# A nanobody against a sulfate transporter STAS domain

The target is the STAS domain of high affinity sulfate transporter 1 from Stylosanthes hamata.

Target sequence: QYPKAAQIPGMLIIRVDSAIYFSNSNYIKERILRWLIDEGAQRTESELPEIQHLITEMSPVPDIDTSGIHAFEELYKTLQKREVQLILANPGPVVIEKLHASKLTELIGEDKIFLTVADAVATY

Starting nanobody, numbered sequentially rather than by an antibody scheme: QLQLVESGGGLVQAGGSMRLSCAASGSISKYLMGWHRQAPGKQRELVAAIFRRLQYYDDSVKGRFTISRDNTKNTVYLQMNSLKVEDTAVYYCARFKSLTEDPDYWGQGTQVTVSS

Here is the predicted structure of the unmutated complex.
């Protein structure tokens, strides 16, 4: 997890540190949304720019199933309503293959998937 | 200097519904707002919160309670359906910095009593 003190304007960077399966996919989605609420509110109190990009660092994720894919689709739709872009950084080869097979990459855009967090930050 | 005034509380039978309102003295549209409740002999607990278009609900109220807001009236609402006796509490409107920190501003509270 990134420390709360690391505040890049307009960006929230989070790290997912487990496989994403049926048993935890809804919990992970809800936890990400709670982080977005907390960080967004703190930035408003500090008069910092609104979060426009959510970067999900995925190197610690060894695998994802269809429930995990669905949870990320729901996350994407929720973020879209708030005009927040979902960005995936550093998914491993198993995860990226499953993202492509599920068409999630078509939904969020291939240009929203990056090899590193640094590349994602540099782009936005 | 922000003032929060709750209304809408009262007595209701189990299974019934009730809507709480929280009128704010200033703009609330950009802030994390929500409701805590305090049952007799218990600590205050967060019930629901709203930040822009994102909502949070405690597990005990998911599916039964809905938080909303009307920006033109600077008002936050809590719609409570399928009420249970254990929902009996004083409900406080609040403005927060985060879901885990104590709120900066509280209302006076409104009593909700659910009878069986």
């Amino acid at each position: 997890q990134y420390p709360k003190a690391a505040q890049i304007p307009g960006m929230l960077i989070i790290r997912v540190d487990s496989a994403i399966y049926f048993s935890n996919s809804n919990y992970i989605k809800e936890r990400i949304l709670r982080w977005l609420i907390d960080e967004g509110a703190q930035r408003t109190e500090s008069e910092l720019p609104e979060i426009q990009h959510l970067i999900t660092e995925m190197s610690p994720v060894p695998d994802i199933d269809t429930s995990g894919i669905h949870a990320f689709e729901e996350l994407y739709k929720t973020l879209q309503k708030r005009e927040v872009q979902l960005i995936l950084a550093n998914p491993g080869p198993v995860v990226i293959e499953k993202l492509h097979a599920s068409k999630l990459t078509e939904l969020i855009g291939e240009d929203k998937i990056f090899l590193t967090v640094a590349d994602a930050v540099a782009t936005y | 200097q922000l003032q929060l005034v709750e209304s809408g509380g009262g007595l209701v039978q189990a299974g019934g519904s009730m809507r709480l309102s929280c009128a704010a003295s200033g703009s609330i549209s950009k802030y994390l707002m929500g409701w805590h409740r305090q049952a007799p002999g218990k600590q205050r607990e967060l019930v629901a919160a709203i930040f822009r278009r994102l909502q949070y609900y405690d597990d005990s109220v998911k599916g039964r309670f809905t938080i909303s807001r009307d920006n033109t009236k600077n008002t936050v609402y809590l719609q409570m359906n399928s009420l249970k006796v254990e929902d009996t509490a004083v409900y406080y409107c609040a403005r927060f910095k985060s879901l885990t920190e104590d709120p900066d501003y509280w209302g006076q509270g409104t009593q909700v009593t659910v009878s069986s």

All structures and binding effects here are model predictions, and experiments might show something different.

## CDR2 and CDR3 against the target's helices

What happens when the binder's CDR2 receives F51Y and Y56D? The design ranks far higher than the start and becomes the running best. Tyr51 keeps the phenylalanine's packing against target Ile37, Gly40 and Ala41 and, now bearing a hydroxyl, adds hydrogen bonds to the Gly40 backbone and Thr44. Asp56 still lies against target Arg34, but its negative charge makes a salt bridge that tyrosine could not. Binder Lys30 also gains contact with target Thr44. This trial alone cannot divide the credit between the substitutions.

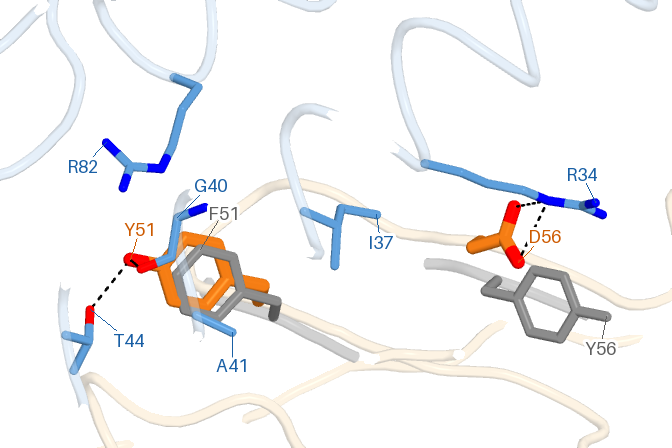
F51Y and Y56D, with old side chains in gray, new ones in orange, and target Arg34, Ile37, Gly40, Ala41 and Thr44 in blue. The close-ups each come from a single predicted structure, whose polar contacts are dashed; only those that persist from model to model count as bonds in the text.

How do Y51L and D56Y fare alongside F96E in CDR3? The modelled interface deteriorates sharply, and the set is dropped. No reliable pose emerges, but leucine cannot make Tyr51's side-chain hydrogen bonds, and tyrosine cannot keep Asp56's salt bridge. Binder Phe96 only grazes target Glu45, which a glutamate might repel.

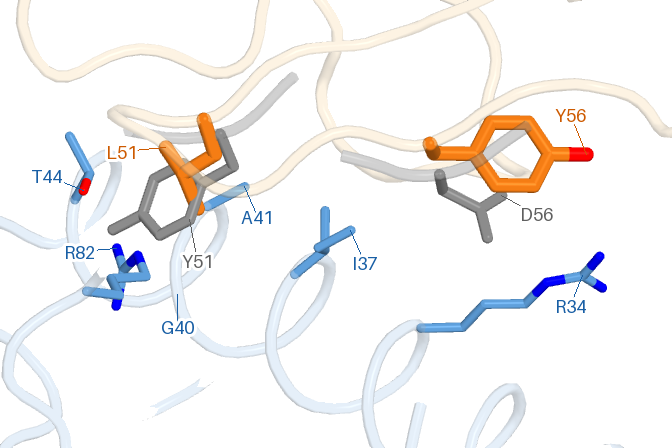
Y51L and D56Y, with target Arg34, Ile37, Gly40, Ala41 and Thr44.

What if Y51L and D56Y come with F96G instead? This design also ranks far below the running best and cannot be placed with confidence. Glycine adds no charge, so repulsion at position 96 cannot explain both results. The shared CDR2 substitutions are the likelier cause, although both trials also remove Phe96.

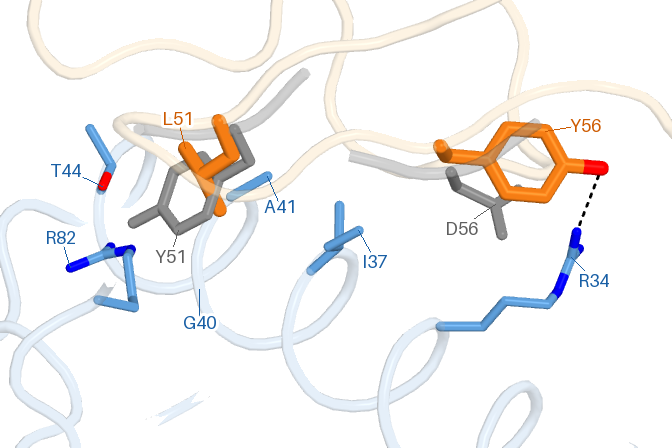
Y51L and D56Y, shown with target residues including Arg34, Ile37 and Thr44.

What comes of pairing R52D in CDR2 with L99W in CDR3? The pair is computed to be strongly unfavorable and is discarded. In the running best, Arg52 forms a salt bridge with target Glu50, while Leu99 rests on target Arg34 and Ile37 and hydrogen-bonds through its backbone to Asp38. Charge reversal or tryptophan's bulk could disrupt these contacts, but the new pose is too uncertain to tell.

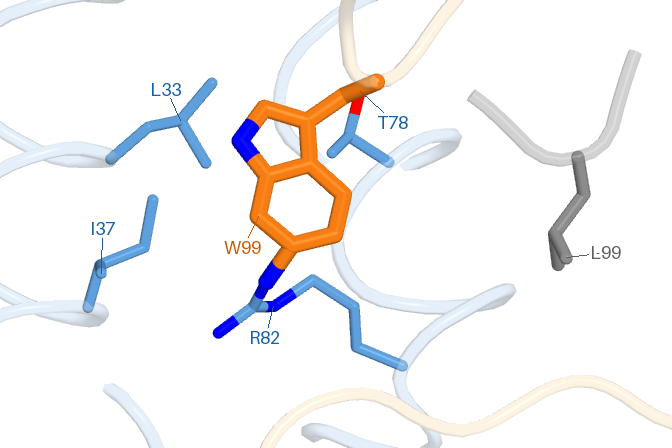
L99W, with the old binder laid onto the new pose, and target Leu33, Ile37, Thr78 and Arg82.

What does D56Y do on its own? It ranks lower, so Asp56 stays. The restored tyrosine still meets target Arg34 but forms no salt bridge. Binder Lys30 also loses contact with target Thr44, and binder Leu54 with target Arg82. Because Tyr51 is retained, this trial isolates an advantage for aspartate, probably from charge pairing.

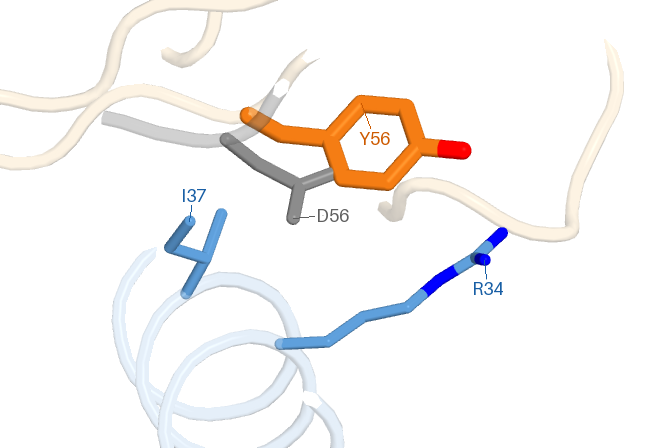
D56Y, with target Arg34 and Ile37.

## Around the edges of the three loops

How does the design respond to K30Q in CDR1 and R52H in CDR2? The modelled interface deteriorates, and neither is kept. Gln30 touches target Thr44 as lysine did. His52 hydrogen-bonds to target Arg82 and removes a close approach of positive charges, but gives up the salt bridge to target Glu50. Binder Leu54 also loses its contact with Arg82. These losses plausibly outweigh the gains, though K30Q may contribute.

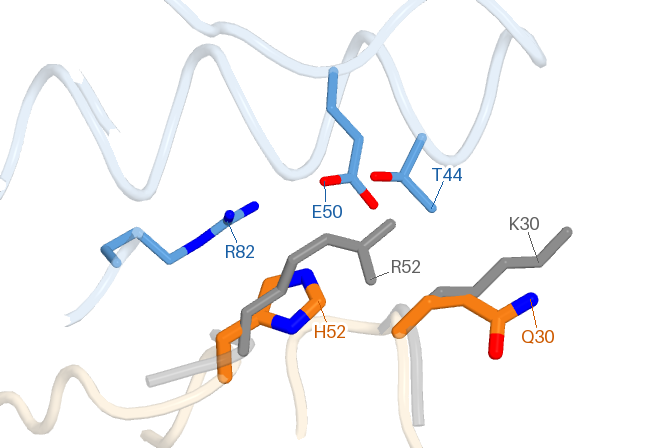
R52H and K30Q, with target Thr44, Glu50 and Arg82.

Where does the CDR2 pair Q55F and D56Y rank? It ranks lower than the running best, which stands. Phe55, like the glutamine, only brushes the target, while Tyr56 again forfeits the salt bridge to target Arg34. Elsewhere, binder Arg53 gains a salt bridge to target Glu83, and framework Lys62 loses one to target Glu30. The result resembles D56Y alone, with no sign of rescue by Phe55.

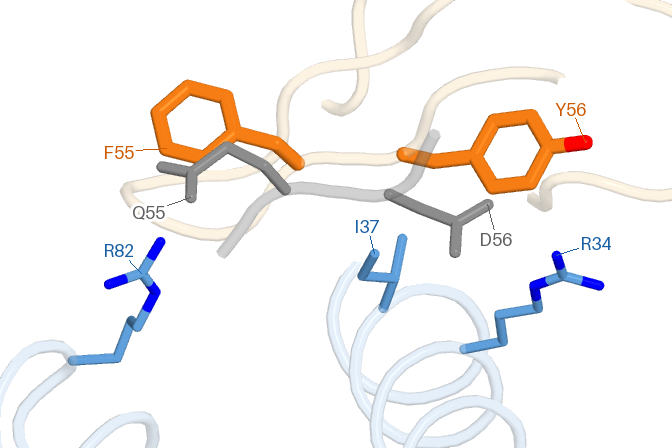
D56Y and Q55F, with target Arg34, Ile37 and Arg82.

What follows from R95Y and L99K, both in CDR3? They are computed to be highly unfavorable and are left behind. Without a dependable pose, only the old contacts offer clues. Tyrosine cannot reproduce Arg95's salt bridge to target Glu45, and lysine would bring positive charge to Leu99's place beside target Arg34 and the nonpolar Ile37.

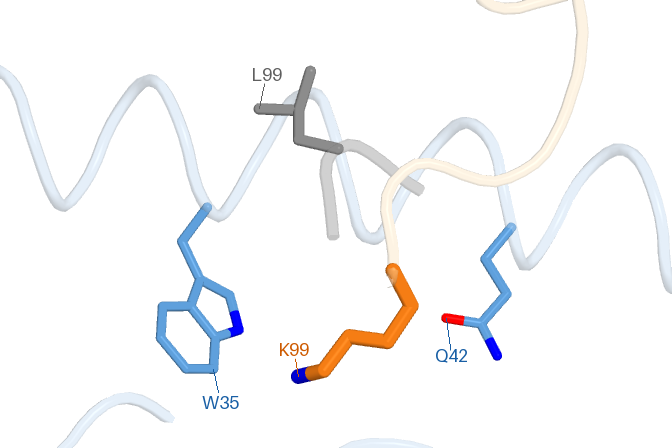
L99K, with the old binder overlaid on the new pose, and target Trp35 and Gln42.

What about Y31R and L32V in CDR1, together with R53Q in CDR2? The combination ranks far lower and is not adopted. Its placement is uncertain. In the running best, Tyr31 lies against target Thr44 and Glu45, Leu32 covers target Ile37 and Ala41, and Arg53 only skims target Lys81 and Arg82. Losing the ring and shortening the leucine may erode CDR1 packing, but neither effect is isolated.

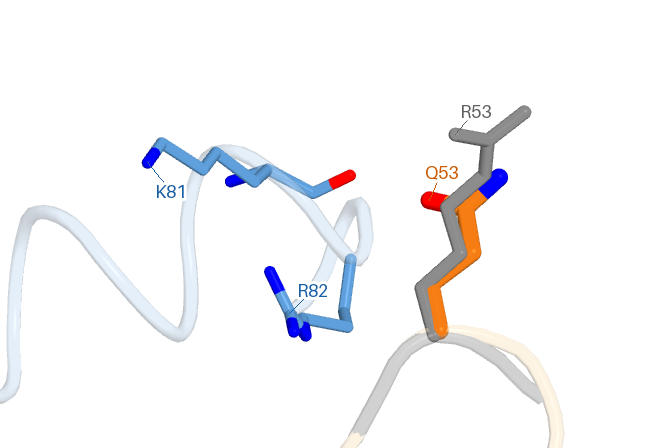
R53Q, with target Lys81 and Arg82.

How do Y57W in CDR2 and K97N in CDR3 affect the design? It ranks lower, leaving the running best unchanged. The binder adopts a different pose. Tyr57's light touch on target Arg34 gives way to no consistent contact, and Lys97's packing against target Glu45 to a glancing contact with His70. Removing a positive charge beside Glu45 may matter, but the contacts do not establish why the binder moves.

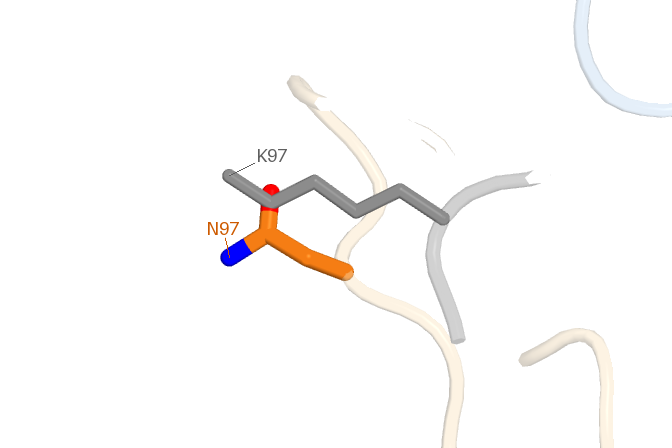
K97N, with the old binder laid onto the new pose and no target residue near enough to draw.

What results from Y51K and R53Y in CDR2 plus L99Y in CDR3? The modelled interface deteriorates greatly, and all three are dropped. No trustworthy pose is found. Lysine seems poorly suited to replace Tyr51's ring over nonpolar target Ile37 and Ala41, and tyrosine may be too large for Leu99's site. Binder Arg53 has little contact to lose, though R53Y cannot be cleared.

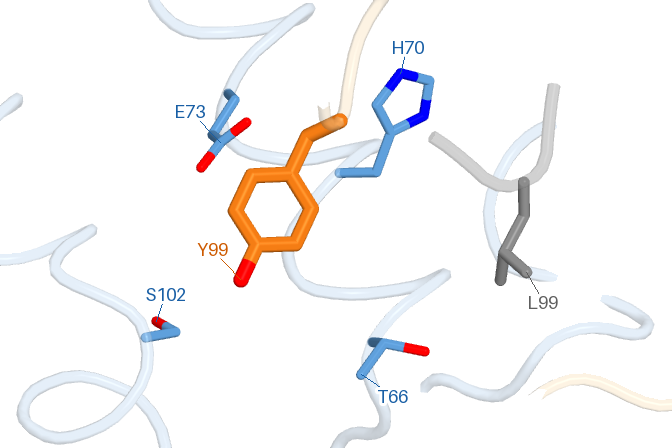
L99Y, with the old binder superimposed on the new pose, and target Thr66, His70, Glu73 and Ser102.

## CDR3 and the target's acidic patch

What is the effect of F96S, S98K and D104L in CDR3? The modelled interface improves, making this the new running best. Ser96 remains peripheral, as phenylalanine was. Lys98 settles against target Asp38 and Gln42, which serine scarcely reached, and binder Lys97 gains contact with Gln42 too. Leu104 packs against target Glu45, where aspartate had placed a like charge. Fuller packing and less repulsion are plausible reasons, but the credit belongs to the set.

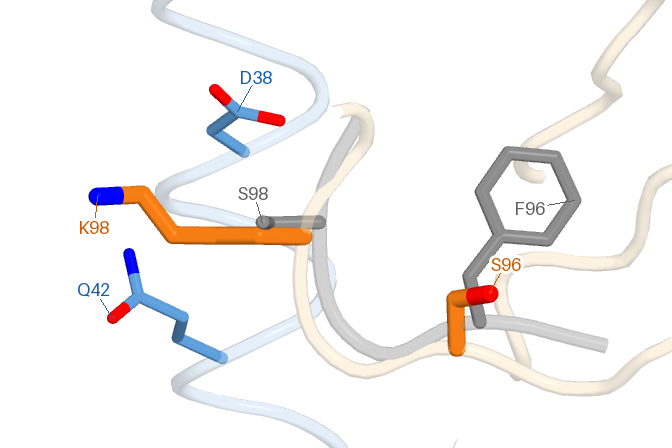
S98K and F96S, with target Asp38 and Gln42.

## The nonpolar patch and its surroundings

How do L32W in CDR1 and L54Y in CDR2 compare with the running best? They rank far lower and are set aside. Both original leucines touch target Ile37, with Leu32 also reaching target Ala41, and Leu54 target Leu36 and Arg82. Large, rigid rings may not fit these spaces, although no reliable pose is available to check.

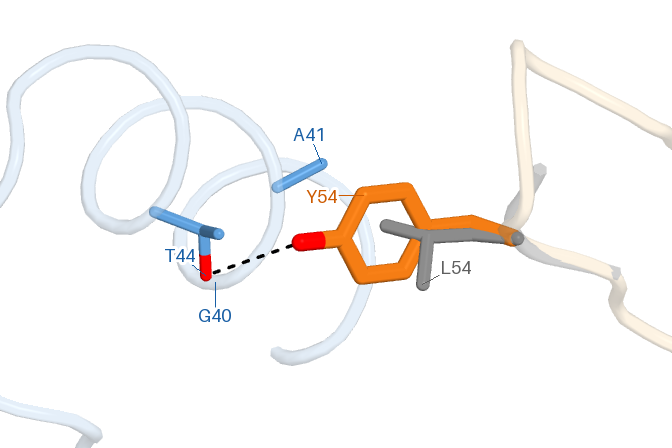
L54Y, with the old binder laid onto the new pose, and target Gly40, Ala41 and Thr44.

What does Q55I in CDR2 change? The ranking is essentially level, and Gln55 is retained. Either side chain makes only marginal contact with target Ile37, and isoleucine also grazes Arg82. Binder Arg53 gains a salt bridge to target Glu83 while binder Lys97 loses contact with target Glu45, changes that may cancel or simply matter little.

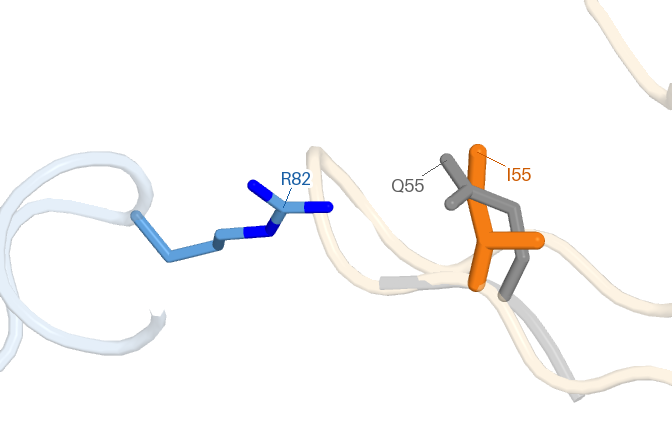
Q55I, with target Arg82.

What happens when R53G removes a CDR2 side chain? The design ranks slightly higher and becomes the running best. Going into this trial, Arg53 hydrogen-bonds to the backbone of target Lys81 and leans on Arg82. Gly53 instead bonds to Arg82 through its own backbone, while binder Lys98 loses contact with target Gln42. Glycine's flexibility, or having less positive charge beside two basic target residues, may explain the small gain.

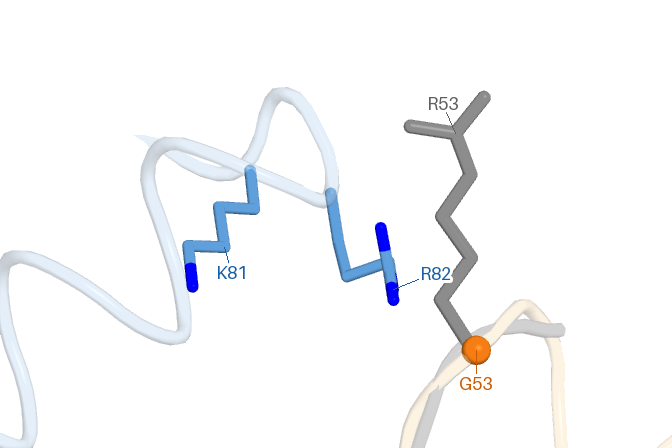
R53G, with target Lys81 and Arg82.

How does S96N in CDR3 fare? It is computed to be about neutral, so Ser96 stays. Serine skims target Ala41 and Glu45, and asparagine skims only Glu45, suggesting that neither adds much. Binder Lys98 regains target Gln42, while binder Arg52 and Lys97 lose packing against target Glu50 and Glu45, respectively.

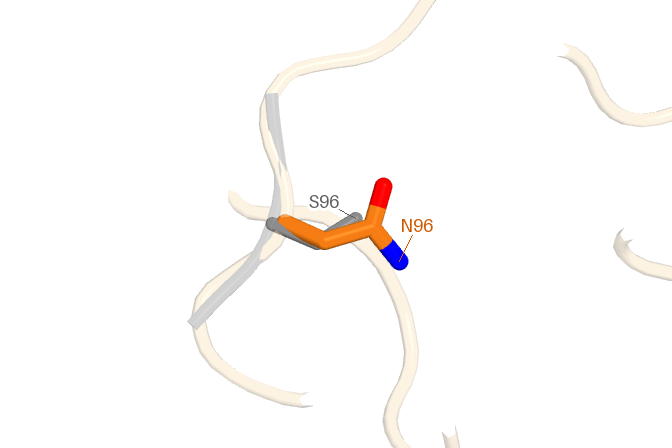
S96N, with no target residue close enough to draw.

What do Y51V, L54W and D56G do together in CDR2? They are computed to be very unfavorable and are not kept. The pose is unresolved. Valine lacks Tyr51's ring and hydroxyl, glycine cannot pair with target Arg34, and tryptophan may crowd Leu54's site on target Leu36 and Ile37. Any of these could contribute.

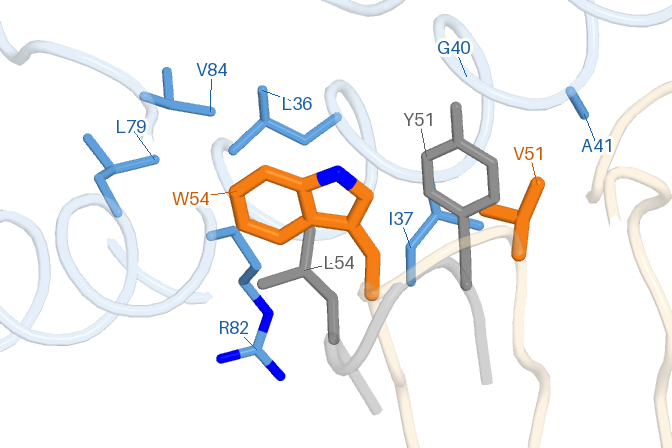
L54W and Y51V, with target Leu36, Ile37, Gly40, Ala41 and Arg82.

## The whole interface

The best design overall carries F51Y, R53G, Y56D, F96S, S98K and D104L. It ranks far higher than the start, and its interface is predicted with confidence.

Final sequence: QLQLVESGGGLVQAGGSMRLSCAASGSISKYLMGWHRQAPGKQRELVAAIYRGLQDYDDSVKGRFTISRDNTKNTVYLQMNSLKVEDTAVYYCARSKKLTEDPLYWGQGTQVTVSS

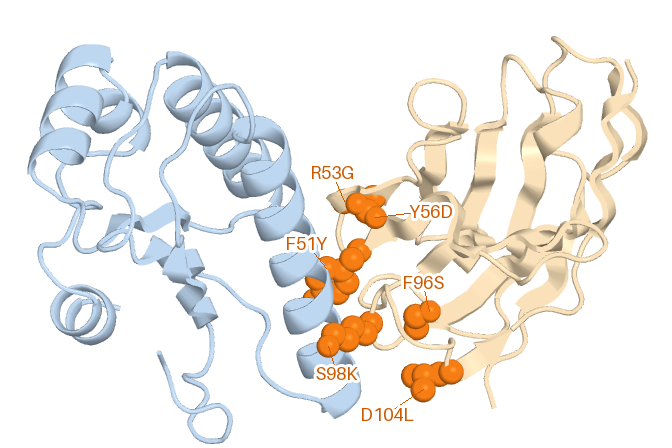
The final complex, with the target pale blue, the binder pale orange, and side chains that differ from the start as orange spheres.

The predictions favor a binder that covers target Ile37 and its neighbors with leucines at 32, 54 and 99, plus a tyrosine at 51 that both packs and hydrogen-bonds. Binder Tyr31 extends the packing to target Thr44 and Glu45.

Around this patch, they favor complementary charges. Aspartate at 56, facing target Arg34, has the most direct support. Binder Arg52 pairs with target Glu50, binder Lys62 with target Glu30, and binder Arg95, Lys97 and Lys98 face the target's acidic Glu45 and Asp38, alongside an uncharged residue at 104. Glycine is slightly preferred to arginine at 53, while 55 and 96 tolerate the single substitutions tried.

The predictions argue against bulky aromatics in place of the three leucines, charged residues on the nonpolar patch, and loss of Tyr51 or the salt bridges at 52, 56 and 95. Except at 56, these cautions rest on combined substitutions, so they are less certain for any one position.